Target: Holliday junction nuclease RuvC, from Microbacterium (possibly one domain of it): MTVVLGVDPSLTTSGCALVKFGGAADAWGPTWETWRGLGVKPDVESTATSFRRMRLMLTEILAFVPPRLDLSVVEGPSMGSKHAALADERAGLRWLLVSQLIARGPVVVVSPNTRQALSGVGPIPRGTTPRKRKQMVTEAVRAMLPDVRVPDDNVADAVAMAAAGGYALGLDLPYGAKQISAHSNVAWPVIER
Starting binder, a 63-residue minibinder: MLSEEQQDEILQDFKQEILNSDASPELIAKFIKKIENLEASDDGEEAKDRVLKKLRYALDIFQ

Predicted structure:
Amino acid sequence: MTVVLGVDPSLTTSGCALVKFGGAADAWGPTWETWRGLGVKPDVESTATSFRRMRLMLTEILAFVPPRLDLSVVEGPSMGSKHAALADERAGLRWLLVSQLIARGPVVVVSPNTRQALSGVGPIPRGTTPRKRKQMVTEAVRAMLPDVRVPDDNVADAVAMAAAGGYALGLDLPYGAKQISAHSNVAWPVIER
Amino acid sequence: MLSEEQQDEILQDFKQEILNSDASPELIAKFIKKIENLEASDDGEEAKDRVLKKLRYALDIFQ
């Protein structure tokens, strides 16, 4: 049985998706689990409270992650985000998460642009608001995997990444040419069976 | 008897206490025992199990 995790880490709301496929369960198709990590904001900002915030988010994400994974796919930073608010703390959270996941199996980091292309969303018009863009991506993921519980855009992003990692390991998906092209540009690890 | 909503509130209270304190294992263990000792409604049983998983994992993270 192949087990793939997708995560969109965030200090406020993280999206998480786990897909299991192959082995004796092939006749039933893949099994999906989705969840969210809900963050908290400190009353007083300090190095210590920022670190506790990150560690609490790790708990939210990792509590439901199995001890062994065939692949984890994690959303990385955009090239333009290094001056954004909390950019240092977001990078810290991501590397703390990666440090935990790499002990469980291979980890791939995927840019937000690549993750968006993997979602199957169509062309996004110039000037589209961030809110509308996220709605379009969420709708594309729901269309690709209609039996998966996708309550919001955070989970949609995680499902897109878990699906992409699954596809690299043989998961059957209705990918179109754009998704196949985006997928081919990711350096997927060589997985020993 | 705890509903799913009440269990979410307790988890948020726990996260605030951890955030504003030294995050001791004793504090985490107190919350685990509090949740374990509360009876859940039919709607809340799955949420109780998920909250307990989070709290037990927090012992590992906060050592």
């Amino acid at each position: 049985m192949t087990v793939v995790l997708g995560v969109d880490p965030s200090l406020t709301t993280s999206g998480c998706a786990l897909v299991k496929f192959g082995g004796a369960a092939d006749a039933w198709g893949p099994t999906w689990e989705t969840w969210r990590g809900l963050g908290v904001k400190p009353d007083v900002e300090s190095t210590a409270t920022s670190f506790r915030r990150m560690r609490l988010m790790l708990t939210e994400i990792l509590a439901f992650v199995p001890p062994r994974l065939d692949l984890s796919v994690v959303e990385g930073p955009s090239m333009g985000s290094k001056h954004a608010a909390l950019a240092d703390e977001r990078a810290g959270l991501r590397w703390l998460l990666v440090s935990q996941l790499i002990a469980r199996g291979p980890v791939v980091v995927v840019s937000p642009n690549t993750r968006q292309a993997l979602s199957g969303v169509g062309p996004i018009p110039r000037g589209t608001t961030p809110r509308k863009r996220k709605q379009m991506v969420t709708e594309a993921v729901r269309a690709m995997l209609p039996d998966v519980r996708v309550p919001d855009d955070n989970v949609a992003d995680a499902v897109a990444m878990a699906a992409a990692g699954g596809y690299a390991l043989g998961l059957d998906l209705p990918y179109g040419a754009k998704q196949i092209s985006a997928h081919s540009n990711v350096a997927w690890p060589v997985i020993e069976r | 008897m705890l509903s799913e909503e009440q269990q979410d509130e307790i988890l948020q209270d726990f996260k605030q206490e951890i955030l504003n304190s030294d995050a001791s294992p004793e504090l985490i263990a107190k919350f685990i025992k509090k949740i374990e000792n509360l009876e859940a409604s039919d709607d809340g049983e799955e949420a109780k199990d998920r909250v307990l998983k989070k709290l037990r994992y927090a012992l590992d993270i906060f050592q």

The structures and binding effects described here are all computed from structure-based predictions, not measured, so whether any of these designs really binds is unknown.

### Trial 1: I18V and K54F

Two binder residues change. I18, on helix 1, rests against the target's L56. K54, on helix 3, lies along target E60 and F64 and forms a salt bridge with E60. Do I18V and K54F together help or hurt the binder's predicted binding?

They hurt, and by a wide margin in the prediction, so the starting design stays the reference. The model gives no dependable placement for this variant, so its new contacts can't be read. One plausible factor is that phenylalanine has no charge with which to answer E60, but the two mutations aren't separated here.

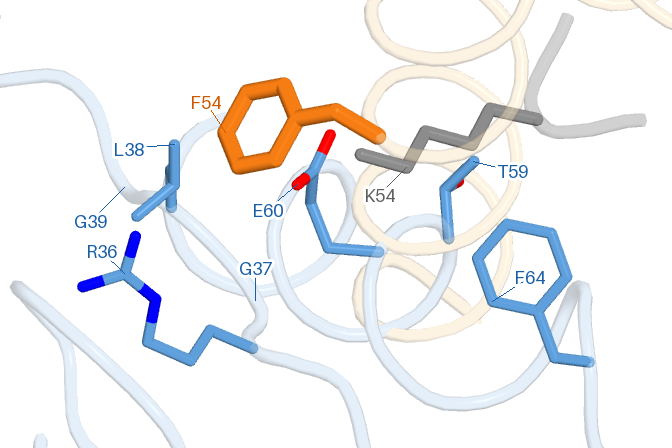
K54F in close-up, with the old side chain gray, the new one orange and target residues including E60 and F64 blue, the variant being laid onto the earlier design's pose. In every panel, a dashed line is a polar contact in that particular model; the text follows the consensus of the predictions, so the two can differ.

### Trial 2: E5K

E5 sits near the start of helix 1 and has no steady contact with the target. The mutation swaps its negative charge for a positive one. Is it correct to say that the E5K variant outperforms the reference in predicted binding?

Correct; it is predicted to outperform it by a large margin, and K5 is carried forward. Yet K5 doesn't touch the target either. The differences appear further along helix 1, where the side chains of Q12, Q16 and N20 now hydrogen-bond to the backbone of target G39, K41 and D43. How a change at position 5 would bring that about, the contacts don't show.

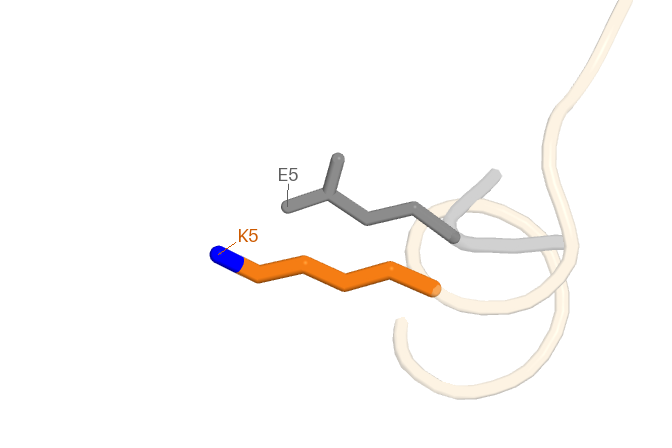
E5K in close-up, with no target residue near enough to be drawn.

### Trial 3: I18T, Y57T and I61V

I18 touches target L56. On helix 3, Y57 lies against T59, L62 and A63 and hydrogen-bonds to R104, while I61 meets R55 through both side-chain contact and a backbone hydrogen bond. All three become smaller. After I18T, Y57T and I61V, is the binder expected to attach to the target better than before?

Yes, it is predicted to attach better, and all three mutations join the reference. T18 still touches L56, and T57 keeps T59, L62 and A63 but loses R104. V61 touches R55 and L58, without the backbone hydrogen bond. Perhaps the smaller side chains fit this surface with less crowding, but the trial can't say which of the three matters.

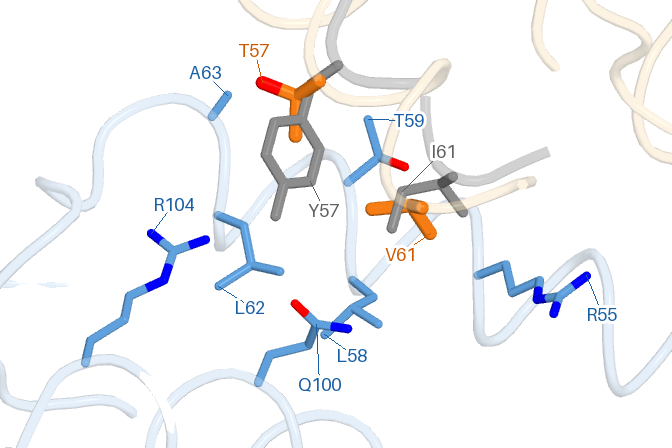
Y57T and I61V in close-up, beside target residues including R55, L58, T59, L62 and A63.

### Trial 4: F14L, T18I and R50Y

F14, on helix 1, has only marginal contact with target L56, which T18 touches more firmly. R50, at the start of helix 3, lies against F64. T18I restores the starting residue; the other two mutations are new. Do the three together help or hurt predicted binding?

They hurt, so the reference keeps F14, T18 and R50. I18 still meets L56 and Y50 still meets F64, while L14 has no steady contact. Nearby, N20 loses its backbone hydrogen bond to target R52, and D22 loses its contact with the same arginine. Those losses may contribute, but the contacts don't single out a culprit.

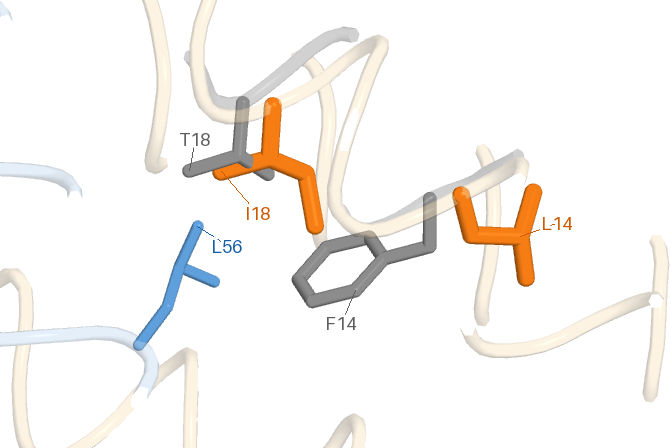
T18I and F14L in close-up, beside target L56.

### Trial 5: A58I and F62W

Both residues are on helix 3. A58 only grazes target T59, while F62 lies against R55 and L56. Each mutation adds bulk. Is it correct to say that the A58I, F62W variant outperforms the reference in predicted binding?

Incorrect; it is predicted to underperform badly, and the reference is unchanged. The modelled complex is too uncertain to give new contacts. Extra bulk on a helix face that already lies close to the target is a reasonable suspect, though either mutation could be responsible.

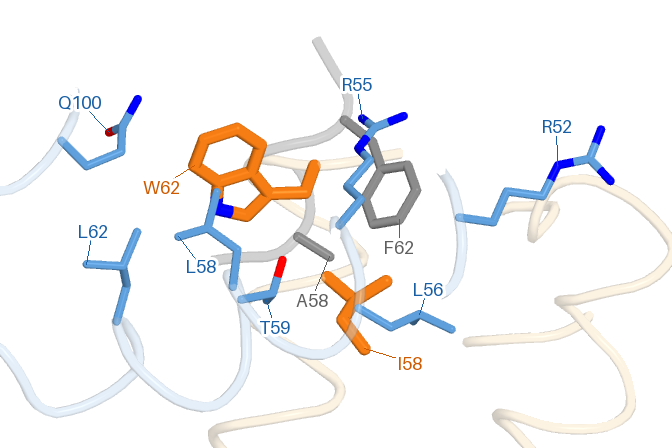
F62W and A58I in close-up, beside target residues including R55, L56 and T59.

### Trial 6: R50K

R50 lies against target F64. The mutation keeps the positive charge and exchanges one long, flexible side chain for another. With R50K, is the binder predicted to attach to the target better than before?

No, about as before, so the reference keeps R50. K50 holds the same contact with F64. That fits the chemistry, since both side chains carry a positive charge and have a long carbon chain that can lie against an aromatic ring.

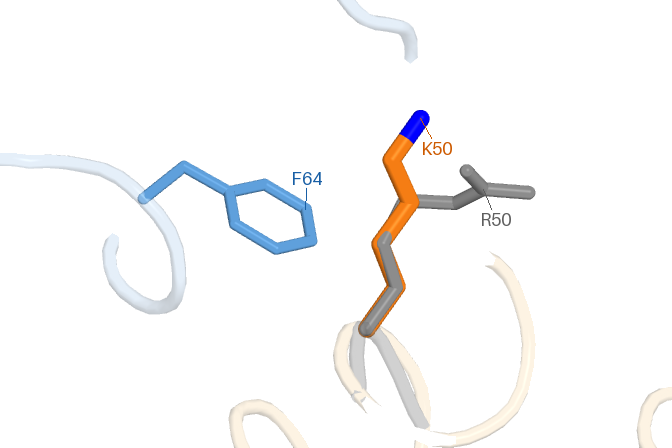
R50K in close-up, beside target F64.

### Trial 7: Q7L and R50K

R50K is now paired with Q7L. Q7 is on helix 1 and has no steady contact with the target; R50 still lies against F64. Does the pair help or hurt predicted binding?

It helps, and both mutations are carried forward. K50 keeps F64, and L7 touches nothing on the target. Since R50K alone made no real difference, the gain seems to need Q7L, either by itself or in company with K50. The contacts don't explain how it works.

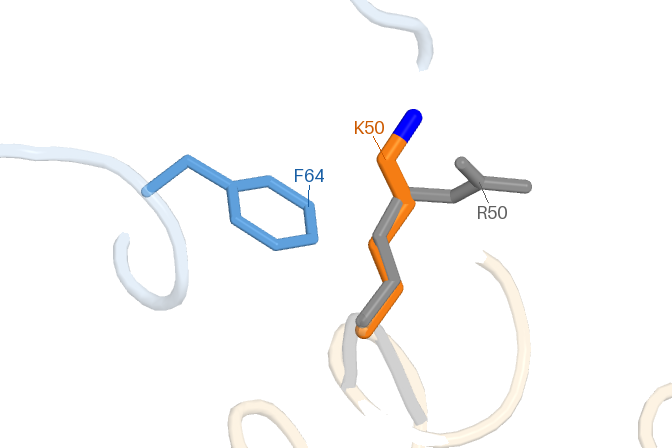
R50K in close-up, as it appears alongside Q7L, with target F64.

### Trial 8: L19A and K54F

L19, near the end of helix 1, touches target V40, P42, R52, R53 and L56, and its backbone hydrogen-bonds to R52. K54 now touches E60, A63 and F64 and keeps its salt bridge with E60. Is it correct to say that the L19A, K54F variant outperforms the reference in predicted binding?

Incorrect; it is predicted to underperform, and the reference stands. A19 keeps only V40, P42 and the backbone bond. F54 touches T59 and E60 but not F64, and the salt bridge is gone. K15 also loses its hydrogen bond to the backbone of L38. The likely cost is lost apolar contact plus lost charge pairing, in unknown shares.

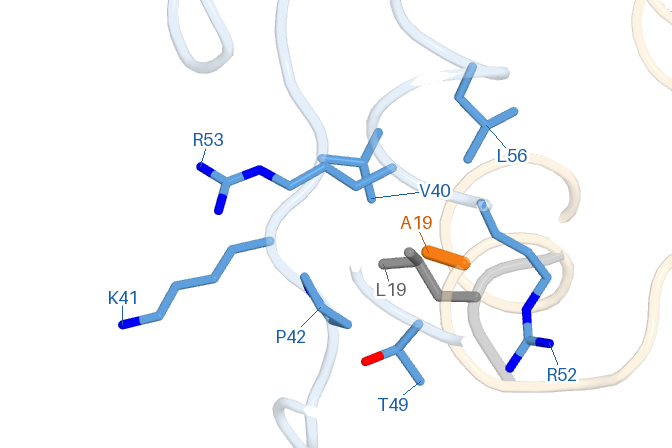
L19A in close-up, beside target residues including V40, P42, R52, R53 and L56.

### Trial 9: D22E and F62W

D22, in the loop after helix 1, touches target R52. F62 lies against R55 and L56. D22E keeps the negative charge on a longer side chain, and F62W enlarges the aromatic one. After both, is the binder expected to attach better than before?

No, it is predicted to attach less well, and D22 and F62 stay. W62 keeps R55 and L56, but E22 has only a faint contact with R52. N20 loses its backbone hydrogen bond to R52, and K53 its contact with A63. A weaker hold around R52 may be part of the reason, though the two mutations remain untested apart.

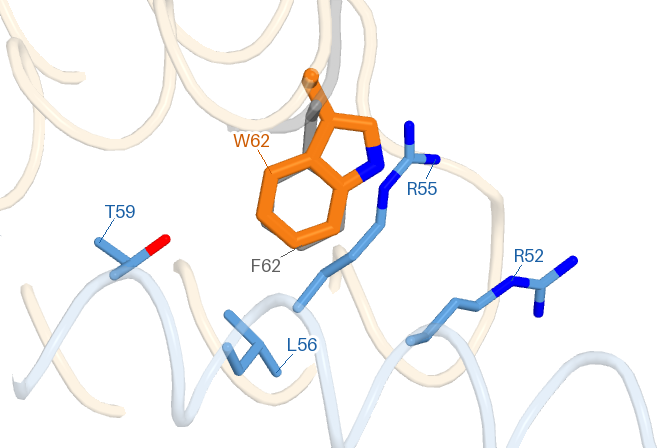
F62W in close-up, beside target R52, R55, L56 and T59.

### Trial 10: L2Y, L19A and K54F

L2, in the loop before helix 1, has no steady target contact. L19 covers V40, P42, R52, R53 and L56, and K54 pairs with E60 while touching A63 and F64. Do these three mutations help or hurt predicted binding?

They hurt, and the reference is unchanged. Y2 finds no target contact. A19 is left with V40 alone and also loses its backbone bond to R52, while F54 touches T59 and E60. N20 gains contacts with target D43, but the prediction still falls. The shrunken apolar contact at position 19 and the missing charge at 54 are the likeliest reasons.

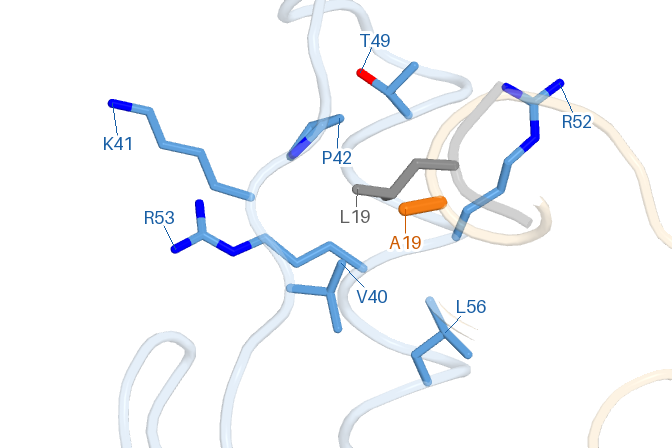
L19A in close-up, from the variant that also carries L2Y and K54F, beside target residues including V40, R52 and L56.

### Trial 11: K54F

Here K54F stands alone. K54 makes a salt bridge with target E60 and touches A63 and F64. Is it correct to say that the K54F variant outperforms the reference in predicted binding?

Incorrect; it is predicted to underperform by a wide margin, so K54 stays. F54 touches T59 and E60, but loses A63 and F64. An aromatic residue might seem a natural neighbor for F64, yet the model doesn't bring them together. The clearest chemical loss is the positive charge facing E60. K15, which also pairs with E60, loses some of its contacts too.

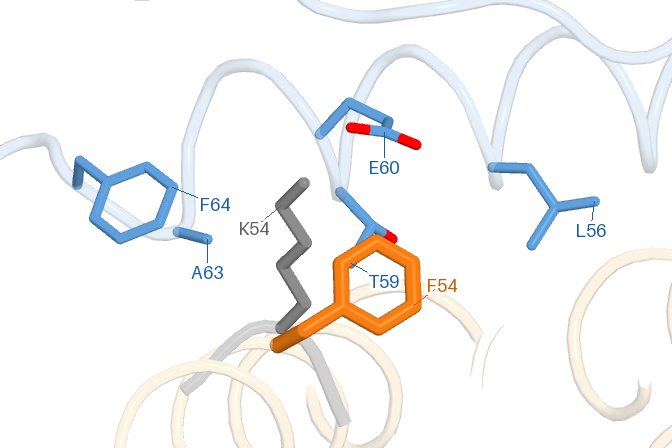
K54F in close-up, beside target L56, T59, E60, A63 and F64.

### Trial 12: L19A

Now L19A is tested alone. L19 reaches V40, P42, R52, R53 and L56, with a backbone hydrogen bond to R52. With alanine there, is the binder predicted to attach better than before?

No, it is predicted to attach less well, and L19 stays. A19 keeps V40 and the backbone bond but loses the other side-chain contacts. N20 turns toward D43, and both N20 and D22 lose their hold on R52. Alanine is probably too small to cover this patch.

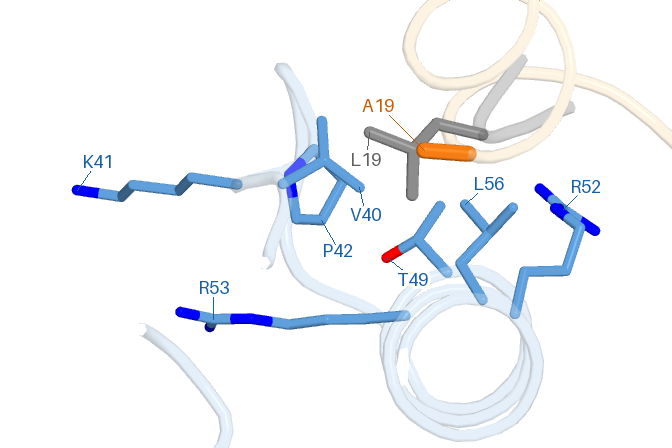
L19A in close-up, as the only mutation, beside target residues including V40, P42, R52, R53 and L56.

### Trial 13: D13E, L19A and K54F

D13, on helix 1, has no steady target contact, and D13E only lengthens an acidic side chain. L19 and K54 hold the contacts already described, including the K54 salt bridge with E60. Does the trio help or hurt predicted binding?

It hurts, and the reference is kept. E13 touches nothing on the target. A19 retains V40, P42 and its backbone bond, while F54 touches T59 and E60 without the salt bridge. L19A and K54F each lower the prediction alone, which is enough to account for the direction here; D13E's share is unknown.

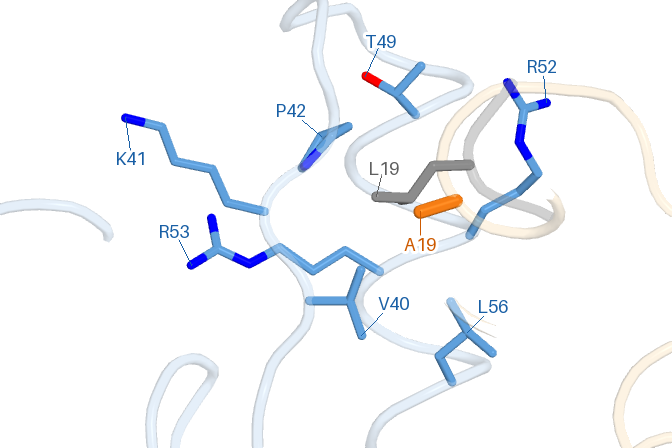
L19A in close-up, from the variant that also carries D13E and K54F, beside target residues including V40, P42 and R52.

### Trial 14: L2Y, L11K and K54F

L2 has no steady target contact, and L11, on helix 1, just brushes E60. K54 forms its salt bridge with E60 and touches A63 and F64. Is it correct to say that the L2Y, L11K, K54F variant outperforms the reference in predicted binding?

Incorrect; it is predicted to fall far short, and the reference stays. Neither Y2 nor K11 makes a steady contact, so the new lysine doesn't stand in for the lost one. F54 touches T59, E60 and A63, but not F64. The missing charge at 54 is again the simplest explanation.

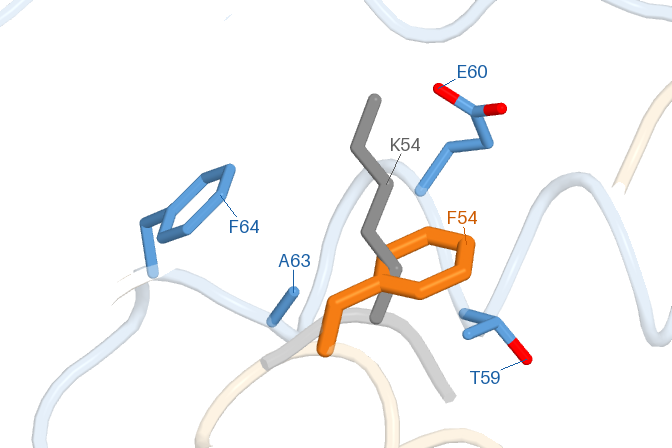
K54F in close-up, from the variant that also carries L2Y and L11K, beside target T59, E60, A63 and F64.

### Trial 15: L19Q and F62D

L19 covers its largely apolar patch, and F62 lies against target R55 and L56. Glutamine is polar and aspartate is charged. After L19Q and F62D, is the binder expected to attach better than before?

No, it is predicted to attach far less well, so both original residues remain. The model doesn't settle on a reliable arrangement, leaving no new contacts to compare. Both mutations put polar groups where apolar ones met the target, a likely penalty, though their effects can't be separated.

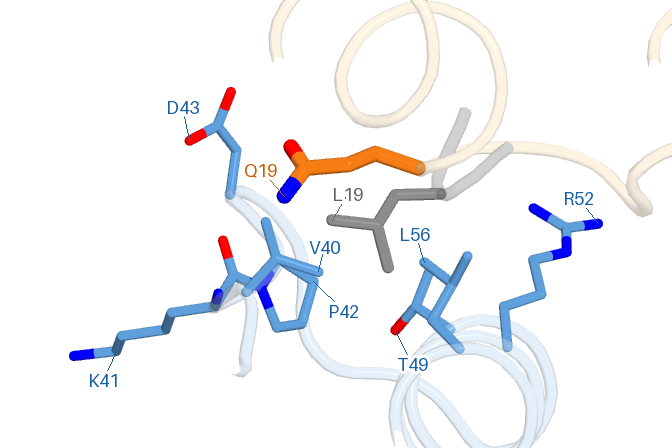
L19Q in close-up, laid onto the earlier design's pose, beside target residues including V40, P42, R52 and L56.

### Trial 16: D22T, K54G and F62S

D22 touches R52, K54 pairs with E60, and F62 lies against R55 and L56. The mutations remove two charges and an aromatic ring. Do they help or hurt predicted binding?

They hurt, severely in the prediction, and none is kept. The variant's placement is too uncertain to read. Glycine has no side chain to reach E60, and serine offers little apolar surface, so a loss is unsurprising, but its division among the three is unknown.

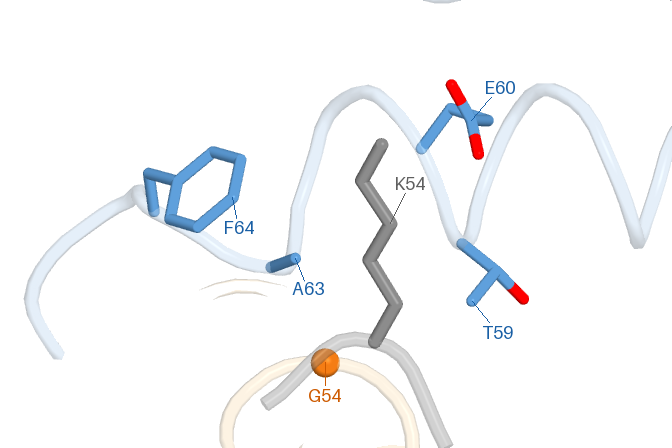
K54G in close-up, laid onto the earlier design's pose, beside target T59, E60, A63 and F64.

### Trial 17: K15Y, K50N and A58K

K15, on helix 1, forms a salt bridge with target E60, hydrogen-bonds to the backbone of L38 and touches V40 and L56. K50 lies against F64, and A58 grazes T59. Is it correct to say that the K15Y, K50N, A58K variant outperforms the reference in predicted binding?

Incorrect; it is predicted to underperform by a wide margin, and the reference holds. No trustworthy new contacts emerge. Tyrosine can't replace lysine's positive charge opposite E60, which may matter, but the other two mutations could also contribute.

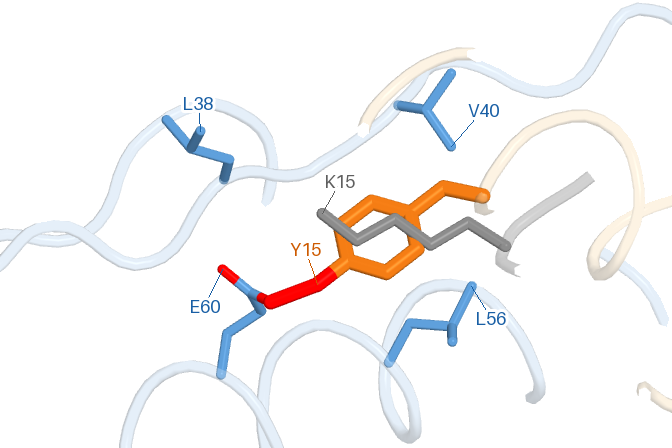
K15Y in close-up, beside target L38, V40, L56 and E60.

### Trial 18: K50Y, V61I and F62Y

All three are on helix 3. K50 lies against F64, V61 against R55 and L58, and F62 against R55 and L56. After K50Y, V61I and F62Y, is the binder predicted to attach better than before?

No, it is predicted to attach far less well, and the reference is unchanged. Y50 keeps F64, and I61 even adds T59 and L62. But Y62 loses L56, and K15 loses its hydrogen bond to L38 and its side-chain contact with E60. Tyrosine's added polar group may suit the spot by L56 poorly, though the trial doesn't isolate it.

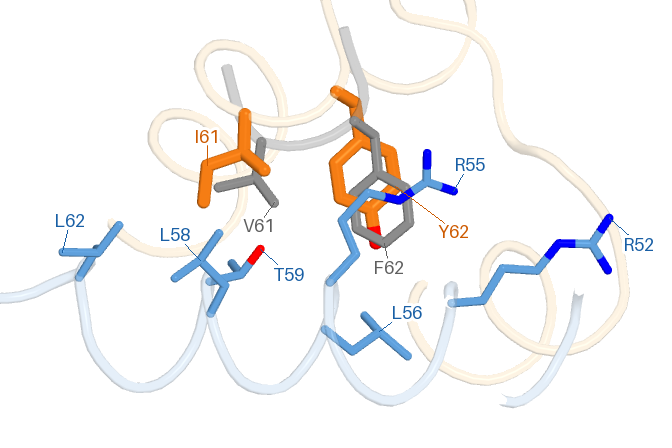
V61I and F62Y in close-up, beside target residues including R55, L56, L58, T59 and L62.

### The best design and what this target wants

The overall best is the reference set in trial 7, which differs from the start by E5K, Q7L, I18T, R50K, Y57T and I61V and is predicted to bind far better: MLSEKQLDEILQDFKQETLNSDASPELIAKFIKKIENLEASDDGEEAKDKVLKKLRTALDVFQ

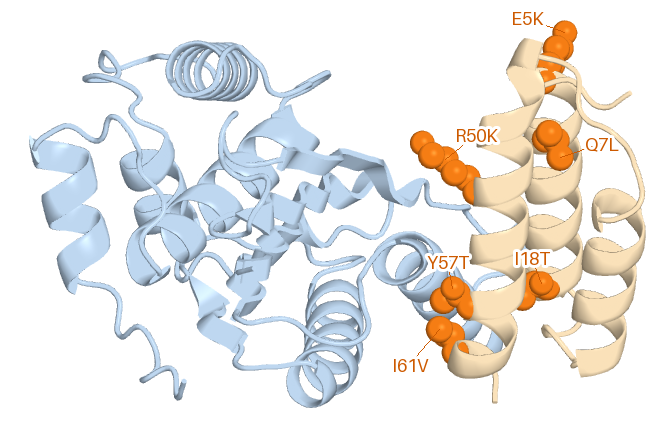
The whole final complex, with the target pale blue, the binder pale orange and the side chains that differ from the start shown as orange spheres.

The predictions favor a binder that matches two kinds of surface. Around target E60 they favor positive charge. K54 has the firmest support: phenylalanine there is costly even alone. K15 plays a similar role, but its only replacement came with other mutations.

Around V40, P42, R52, R53 and L56 they favor an apolar side chain large enough to cover the patch. L19 does this; alanine alone falls short, and glutamine fared badly in a pair. F62, against R55 and L56, looks worth keeping, since variants with tryptophan, tyrosine, serine or aspartate all fell behind, but each carried other mutations too.

Elsewhere, modest side chains seem sufficient. T18, T57 and V61 arrived together in a better design, so their separate worth is unknown. At position 50, facing F64, lysine and arginine are predicted to be interchangeable. Acidic D22 near R52 is best left alone, on tentative evidence.

What to avoid is losing the charge opposite E60, shrinking the apolar contact at 19, or, more tentatively, adding bulk at 58. Finally, residues off the interface can count: E5K brought a large predicted gain without touching the target, and Q7L appears to have helped in the same indirect way.